Shaping a nanobody against a bacterial nucleotidyltransferase family protein

The site on this bacterial nucleotidyltransferase family protein poses a mixed chemical problem. It brings together the N-terminal tail, helical surfaces, a loop and a C-terminal strand, so nonpolar side chains lie among charges and backbone polar groups. A binder has to cover the oily surfaces without burying polar atoms that lack a partner.

Target sequence: MDAYPFDTRKLIELCRQHDVAKLSVFGSMVRGEATDESDIDLIVEFSKRKSLLALVALERQLSQALGRKVDLLTEAAISPYLRDRIMREVHVIYEA

Starting nanobody (VHH): QVQLVETGGGLVQAGGSLRLSCATSGFTSRPLVQGWYRQAPGKERELVASIFIGGITNYADSVKGRFTISRDNAKNTISLEMNSLKPDDTAVYYCNIAEGINPPYENWGQGTQVTVSS

Computed backbone of the complex, before any changes:
Amino acid sequence: MDAYPFDTRKLIELCRQHDVAKLSVFGSMVRGEATDESDIDLIVEFSKRKSLLALVALERQLSQALGRKVDLLTEAAISPYLRDRIMREVHVIYEA
Amino acid sequence: QVQLVETGGGLVQAGGSLRLSCATSGFTSRPLVQGWYRQAPGKERELVASIFIGGITNYADSVKGRFTISRDNAKNTISLEMNSLKPDDTAVYYCNIAEGINPPYENWGQGTQVTVSS
Repeated sequence: MDAYPFDTRKLIELCRQHDVAKLSVFGSMVRGEATDESDIDLIVEFSKRKSLLALVALERQLSQALGRKVDLLTEAAISPYLRDRIMREVHVIYEA
Repeated sequence: QVQLVETGGGLVQAGGSLRLSCATSGFTSRPLVQGWYRQAPGKERELVASIFIGGITNYADSVKGRFTISRDNAKNTISLEMNSLKPDDTAVYYCNIAEGINPPYENWGQGTQVTVSS
């Protein structure tokens, strides 16, 4: 049994394969509002420049691997209106 | 340096109850996950119960409905309420925390012995 509500081994493998430098969780998983069916909200920082298509591909692969919908963002994609609120609750879960 | 001190173990008859406590210190950020583990003689250490940063709990099937994990982050403590104890629950119990998914847990306390007699 994994101590986490998601499969950490699959998540680490995908991060390594996709040049992820840092991955953080936010949203309901952090605020105590999540269930086993809740979406997983993630913020990614890559070690190399990545296209929007590469971001969407990683999001799909994470969703498939974890069996739950993953909403994957970069910090730049966060609405400036919401950025302060989101960044106050982020928790880093992976760093290369 | 993370430090972990488990207390509350002892000898109890089957059907009895115990409450374990874990004092934690030395971590640099909010724990991502906090958990209780146990190791019986001749077996590998196994996860018993965990709490994720947002409050989601997870329990081993063998303890569901009998054990309850709780935490008090202001006091840096983690507790395990154990009810309806069975001889198969006999083990050394350990707490641990993780601040991320990588690296893995590397520091363990001495643990606290729980012995359930028939």

All structures and binding outcomes here are predictions, with no experimental affinity measurements behind them. Numbering runs sequentially along each chain rather than by an antibody scheme. Target residues are labeled as such, and all others belong to the binder.

In the starting model, L32 and V33 of CDR1 rest against target Y4, while framework L47 covers target M1 and A3. CDR2 spans the target's tail and the region around target M29. In CDR3, I101 lies among nonpolar side chains and pairs its backbone with target I93. Each variant is made from, and compared with, the best design so far, called the incumbent.

1. N58R, in CDR2, is predicted to bind better. The asparagine lies against target M1 and hydrogen-bonds to the backbone of target D2. Arginine keeps these contacts and also reaches the backbone of target Y4. Its length and hydrogen-bond donors plausibly suit a tail with exposed carbonyls. This variant becomes the incumbent.

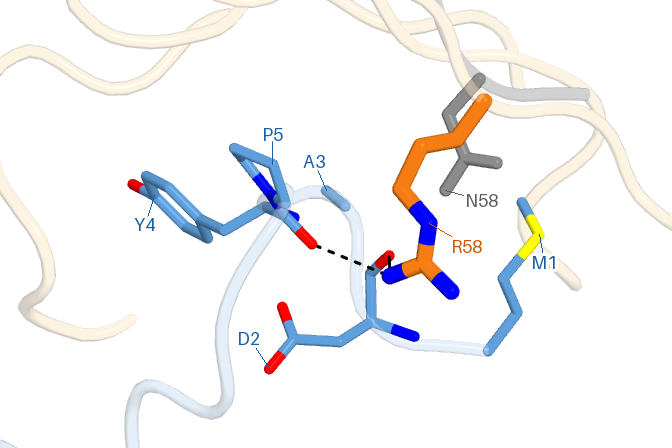
N58R beside target M1, D2, A3, Y4 and P5, with the old side chain gray, the new one orange and the target's residues blue. Here and below, any dashes link polar atoms that lie close in one sampled model; some don't hold up in repeat predictions, and the text doesn't count them.

2. F52K+R58L, both in CDR2, is strongly disfavored by the calculation. In the incumbent, F52 nestles among target Y4, P5, F6 and M29, and R58 holds the tail's backbone. The variant yields no reliable bound arrangement, so its contacts cannot be read. Putting a charge in a nonpolar patch and removing hydrogen-bond donors could each be costly, but the pair does not separate them.

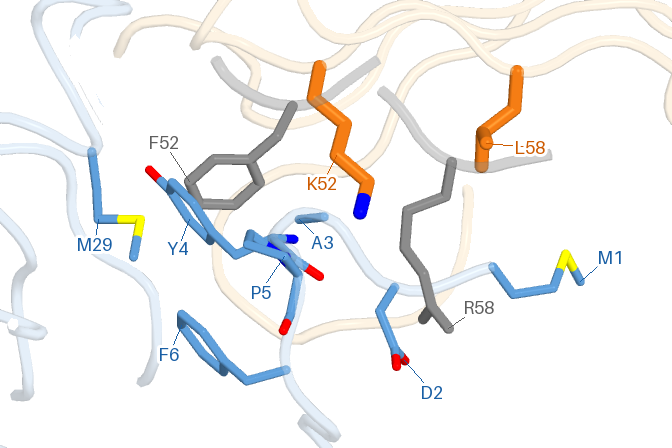
F52K+R58L with target residues M1 through F6 and M29.

3. G100K, in CDR3, is predicted to stabilize the complex. Glycine offers only a backbone hydrogen bond to target Y4. Lysine instead lies along target V92 and I93 and forms a salt bridge with target E95, while nearby N102 gains contact with target I12. A hydrocarbon stem ending in a positive charge appears well matched to this strand. K100 is carried forward with R58.

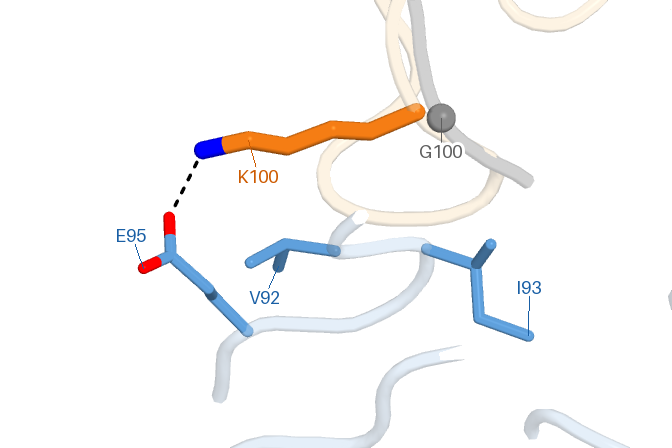
G100K with target V92, I93 and E95.

4. R58S makes a much poorer predicted binder. Arginine's contact with target M1 and its hydrogen bond to the backbone of target D2 disappear, and serine only grazes target P5. L47 also loses target M1, and I56 loses target P5. Serine is probably too short to hold the tail as asparagine and arginine do, and R58 stays.

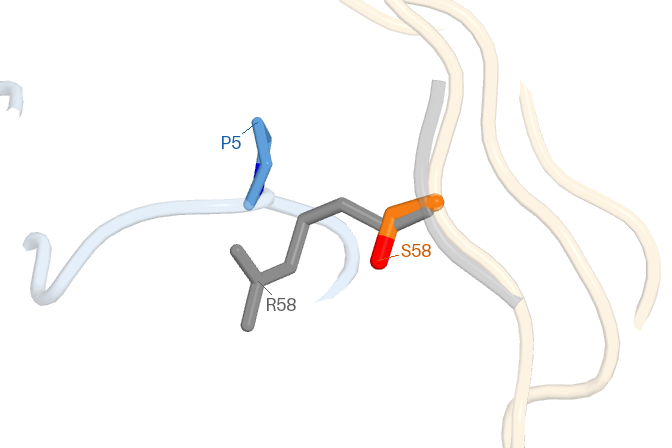
R58S near target P5, with the old binder laid onto the new pose.

5. Y59I, in CDR2, leaves predicted binding about the same. Tyrosine and isoleucine each only brush target M1, so there seems to be little to gain or lose in this exchange. The incumbent keeps Y59.

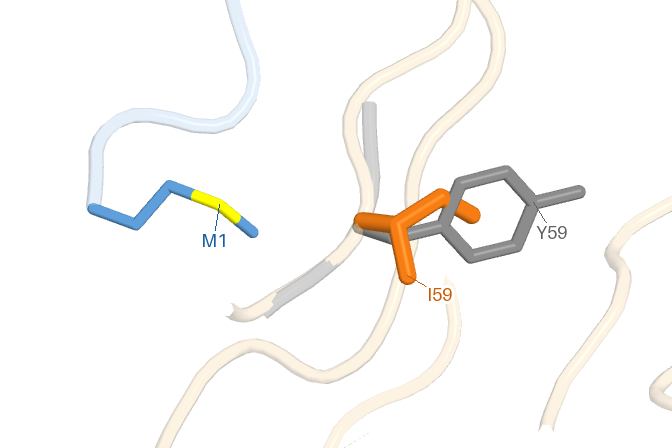
Y59I beside target M1.

6. L32I+I56F, spanning CDR1 and CDR2, is predicted to bind much worse. I32 retains target Y4 and I93 but loses target H91. F56 stays on target P5 while exchanging target A34 and T35 for target D36. R30 picks up contact with target H91, but the backbone hydrogen bond from E99 to that histidine is gone. Altered branching or a bulkier ring could each disturb the fit, and neither substitution is kept.

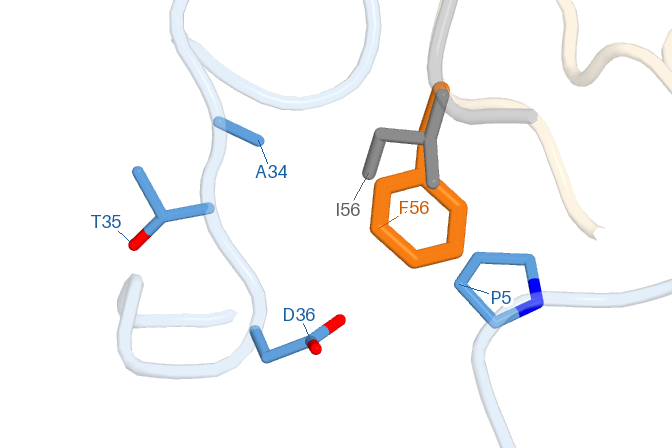
I56F with target P5, A34, T35 and D36.

7. A98G, in CDR3, is disfavored by the calculation. Both residues make only glancing contact with target Y4, and K100 even gains a backbone hydrogen bond to that tyrosine. The contacts do not explain the result, though glycine may make the loop more flexible and costlier to order. A98 remains.

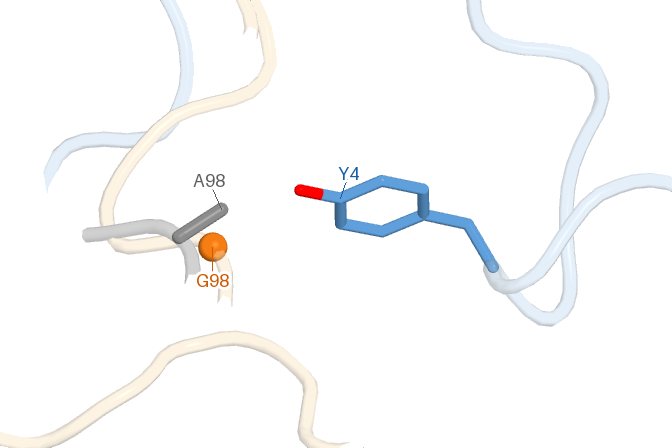
A98G next to target Y4.

8. G54T, in CDR2, is predicted to destabilize the complex. Glycine makes backbone-to-backbone hydrogen bonds with target M29 and G32, and threonine replaces them with simple packing against target M29. L32 loses target H91 and I56 loses target A34, although K100 gains a backbone bond to target Y4. A side chain here probably obstructs the close approach of the backbones, so the incumbent stands.

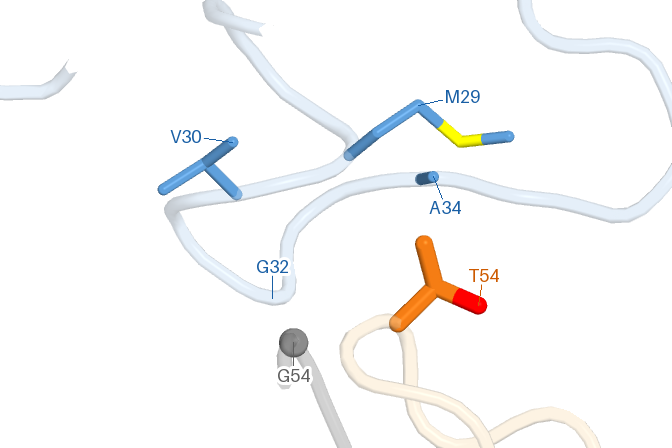
G54T with target M29, V30, G32 and A34.

9. R30K, in CDR1, is essentially neutral in the calculation. Arginine skims target V30 and H91, whereas lysine skims only target H91. N102 loses contact with target I12 at no evident cost. This conservative exchange at the margin of the interface is not adopted.

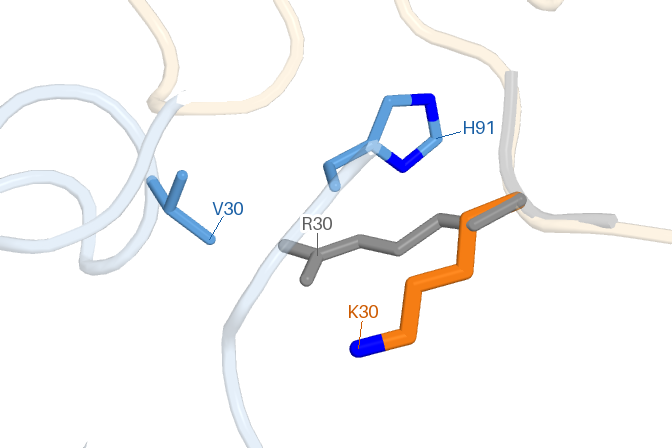
R30K near target V30 and H91.

10. I53L+I101F, in CDR2 and CDR3, is a far poorer predicted binder. Position 53 moves from target V30 and H91 to target V25. F101 keeps the backbone pairing with target I93 and touches target L11, but gives up target Y4 and T8. The contact of L32 and the backbone bond of E99 with target H91 vanish, as does the bond from G54 to target G32. Either change of shape could be shifting the loops, and both isoleucines stay.

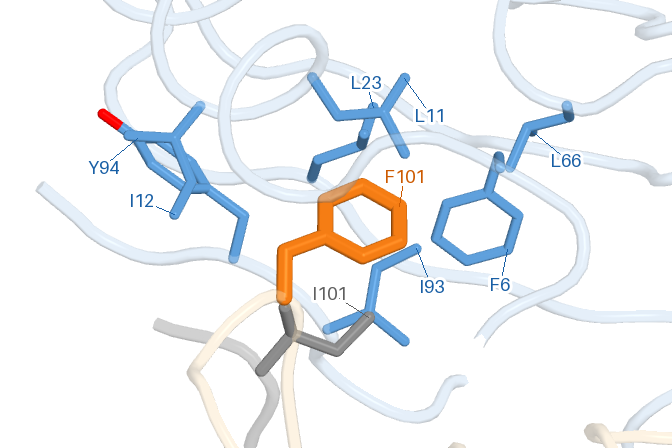
I101F among target F6, L11, I12, L23, L66, I93 and Y94.

11. V33I+N102W, in CDR1 and CDR3, is favored by the calculation. I33 covers target A3 and Y4, just as valine does. W102 preserves asparagine's contacts with target I12 and Y94 and its backbone pairing with target I93 and E95. It gives up a side-chain hydrogen bond to the backbone of target E95 and adds packing against target R16. The broad indole may cover this helix and strand more fully, but the gain belongs to the pair. Both substitutions enter the incumbent.

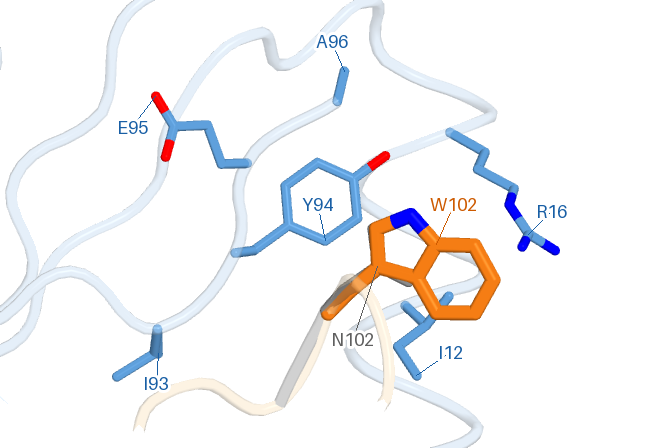
N102W with target I12, R16, I93, Y94, E95 and A96.

12. F52Y+P103R, in CDR2 and CDR3, is predicted to destabilize the complex greatly. Y52 gains a hydrogen bond to the backbone of target M29 but loses target Y4. Proline rests on target E95, whereas R103 finds no lasting partner. G54 and I56 lose their contacts with target M29, and W102 loses its backbone pairing with target I93. New links from G54 to the backbone of target A34 and from R58 to the charge of target D36 evidently do not compensate. The interface seems to shift, for which either substitution could be responsible, and the pair is dropped.

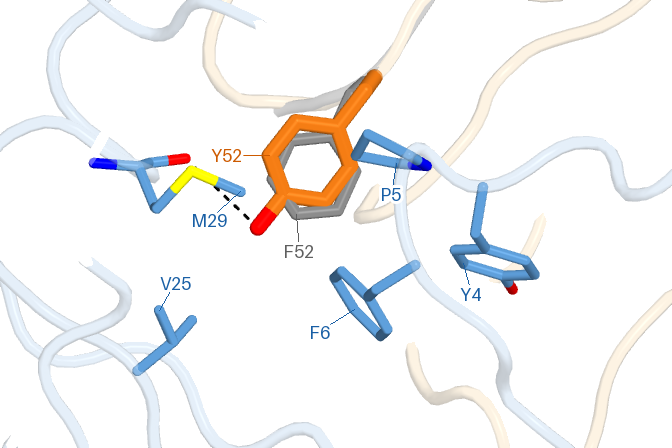
F52Y with target Y4, P5, F6, V25 and M29.

13. R58H+I101H is predicted to bind far worse. In the incumbent, R58 bonds to the target's tail, and I101 sits among target Y4, F6, T8, I12 and I93. No dependable model of the complex emerges with the histidines. Shorter reach at 58 and a polar ring in the largely nonpolar setting of 101 are both plausible causes. The incumbent is unchanged.

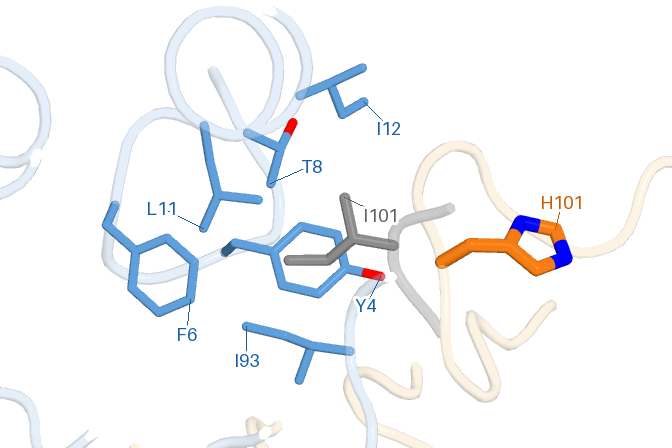
I101H with target Y4, F6, T8, L11, I12 and I93, the variant laid onto the earlier design's pose.

14. I33P is heavily disfavored by the calculation. Proline keeps target Y4 and touches target H91 but leaves target A3, which both valine and isoleucine cover. F52 loses target F6, and R30 loses a hydrogen bond to the backbone of target V30, while L47 gains target D2. Proline's constrained ring and missing amide hydrogen may distort the end of CDR1. I33 is retained.

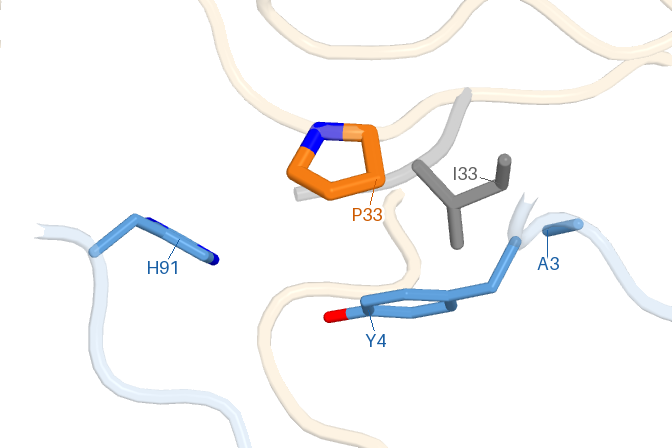
I33P with target A3, Y4 and H91.

15. I33V+G54Y gives a much poorer predicted binder. Valine still contacts target A3 and Y4. Y54 leans on target M29, A34 and R68, but glycine's backbone bonds to target M29 and G32 are lost, and R30 and I53 both let go of target V30. Valine is present in earlier incumbents, so the tyrosine is the likelier cause, although it is not tested alone. Neither change is kept.

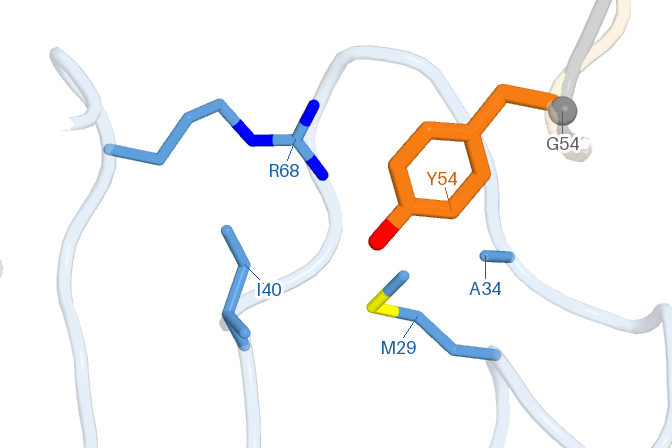
G54Y with target M29, A34, I40 and R68, the old binder laid onto the new pose.

16. With R58Y, the complex is predicted to be much less stable. Tyrosine rests on target P5, abandoning arginine's contact with target M1 and its bonds to the backbone of target D2 and Y4. The tail appears to settle differently: I33 loses target A3, L47 trades target M1 and A3 for target P5, and Y37 now packs against and hydrogen-bonds to target A3. As with serine, a hydroxyl seems unable to reproduce the original grip. R58 stays.

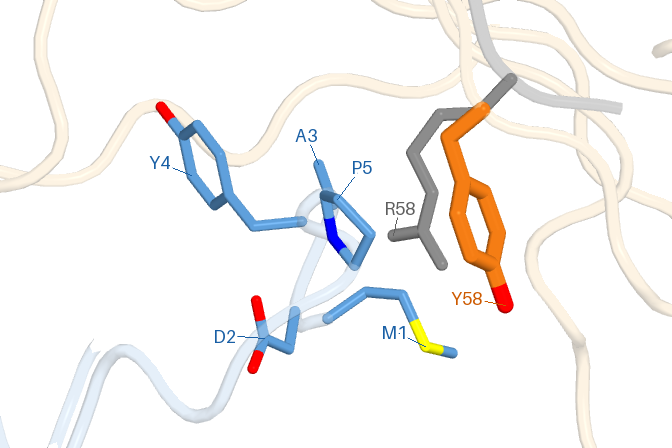
R58Y beside target M1, D2, A3, Y4 and P5.

17. G54L is predicted to bind worse. Leucine touches target M29, A34 and R68, at the expense of the backbone bonds to target M29 and G32. I53 loses target V30 and H91, and L32 also loses target H91, which S29 now touches and hydrogen-bonds to. Threonine, tyrosine and leucine all displace the same backbone bonds, suggesting that this position needs glycine's compactness or conformational freedom. The incumbent keeps G54.

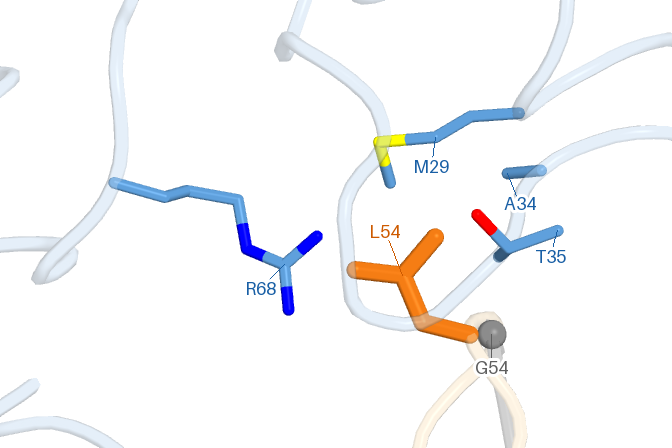
G54L with target M29, A34, T35 and R68, the old binder laid onto the new pose.

18. I101P is a poorer predicted binder. Proline still meets target Y4, T8 and I93, but loses target F6 and I12 and the backbone pairing with target I93. The hydrogen bonds from R30 to target V30 and from E99 to target H91 also go. With less reach and no amide hydrogen, proline probably weakens both packing and strand pairing. I101 is retained.

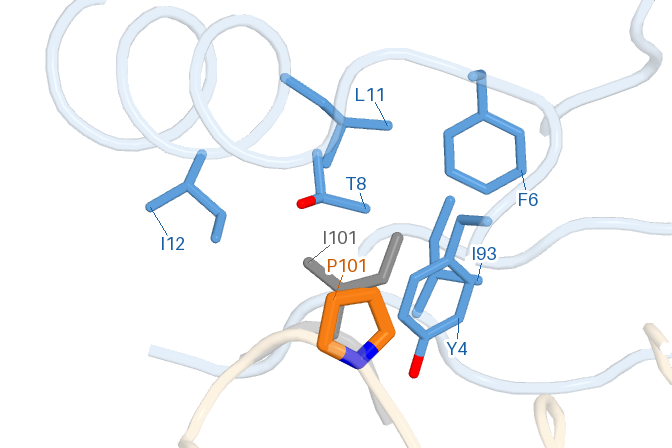
I101P among target Y4, F6, T8, L11, I12 and I93.

19. The calculation strongly disfavors I33G+R58F. The substitutions remove the side chain that covers target A3 and Y4 and the donors that bond to the backbone of target D2 and Y4. No credible bound structure results. Both changes plausibly loosen the hold on the tail, in unknown proportions, and the incumbent stands.

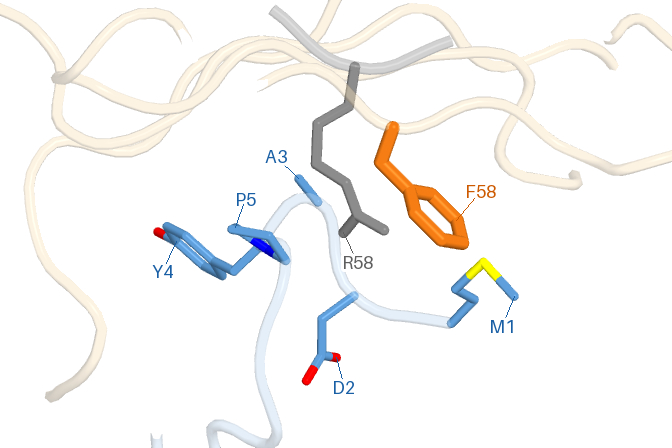
R58F with target M1, D2, A3, Y4 and P5.

The best design overall is variant 11, which carries V33I+N58R+G100K+N102W. It is predicted to bind far better than the starting nanobody, and its interface is modeled with confidence.

Final sequence: QVQLVETGGGLVQAGGSLRLSCATSGFTSRPLIQGWYRQAPGKERELVASIFIGGITRYADSVKGRFTISRDNAKNTISLEMNSLKPDDTAVYYCNIAEKIWPPYENWGQGTQVTVSS

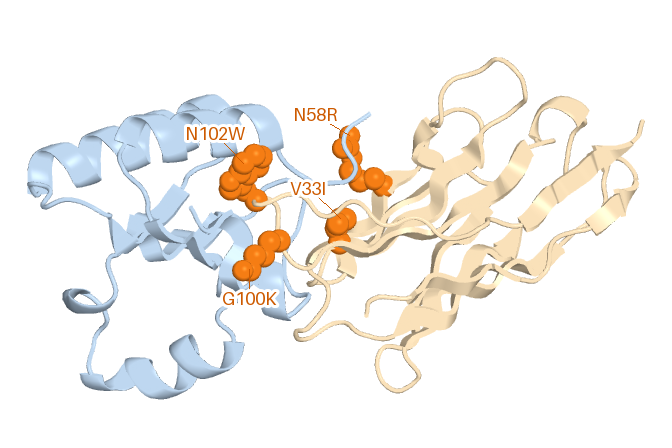
The whole final complex, with the target pale blue, the binder pale orange and the side chains that differ from the start shown as orange spheres.

For this target, the predictions favor a binder that holds the N-terminal tail, fits closely against the backbone at target M29 and G32, and pairs with the C-terminal strand. On the tail, they favor arginine at 58, a long donor that reaches the backbone, and a branched aliphatic residue at 33 over target A3 and Y4. L32, L47, F52, I53 and I56 supply the surrounding packing, although none is varied alone. Position 54 is best left as glycine.

In CDR3, the predictions favor lysine at 100 to reach target E95, isoleucine at 101 for nonpolar packing and backbone pairing, and alanine over glycine at 98. Tryptophan at 102, against target I12, R16 and Y94, is favored in combination with I33. The exchanges tried at 30 and 59 make little difference. The calculations argue against serine or tyrosine at 58, proline at 33 or 101, and added bulk at 54, where new side-chain contacts come at the price of backbone hydrogen bonds.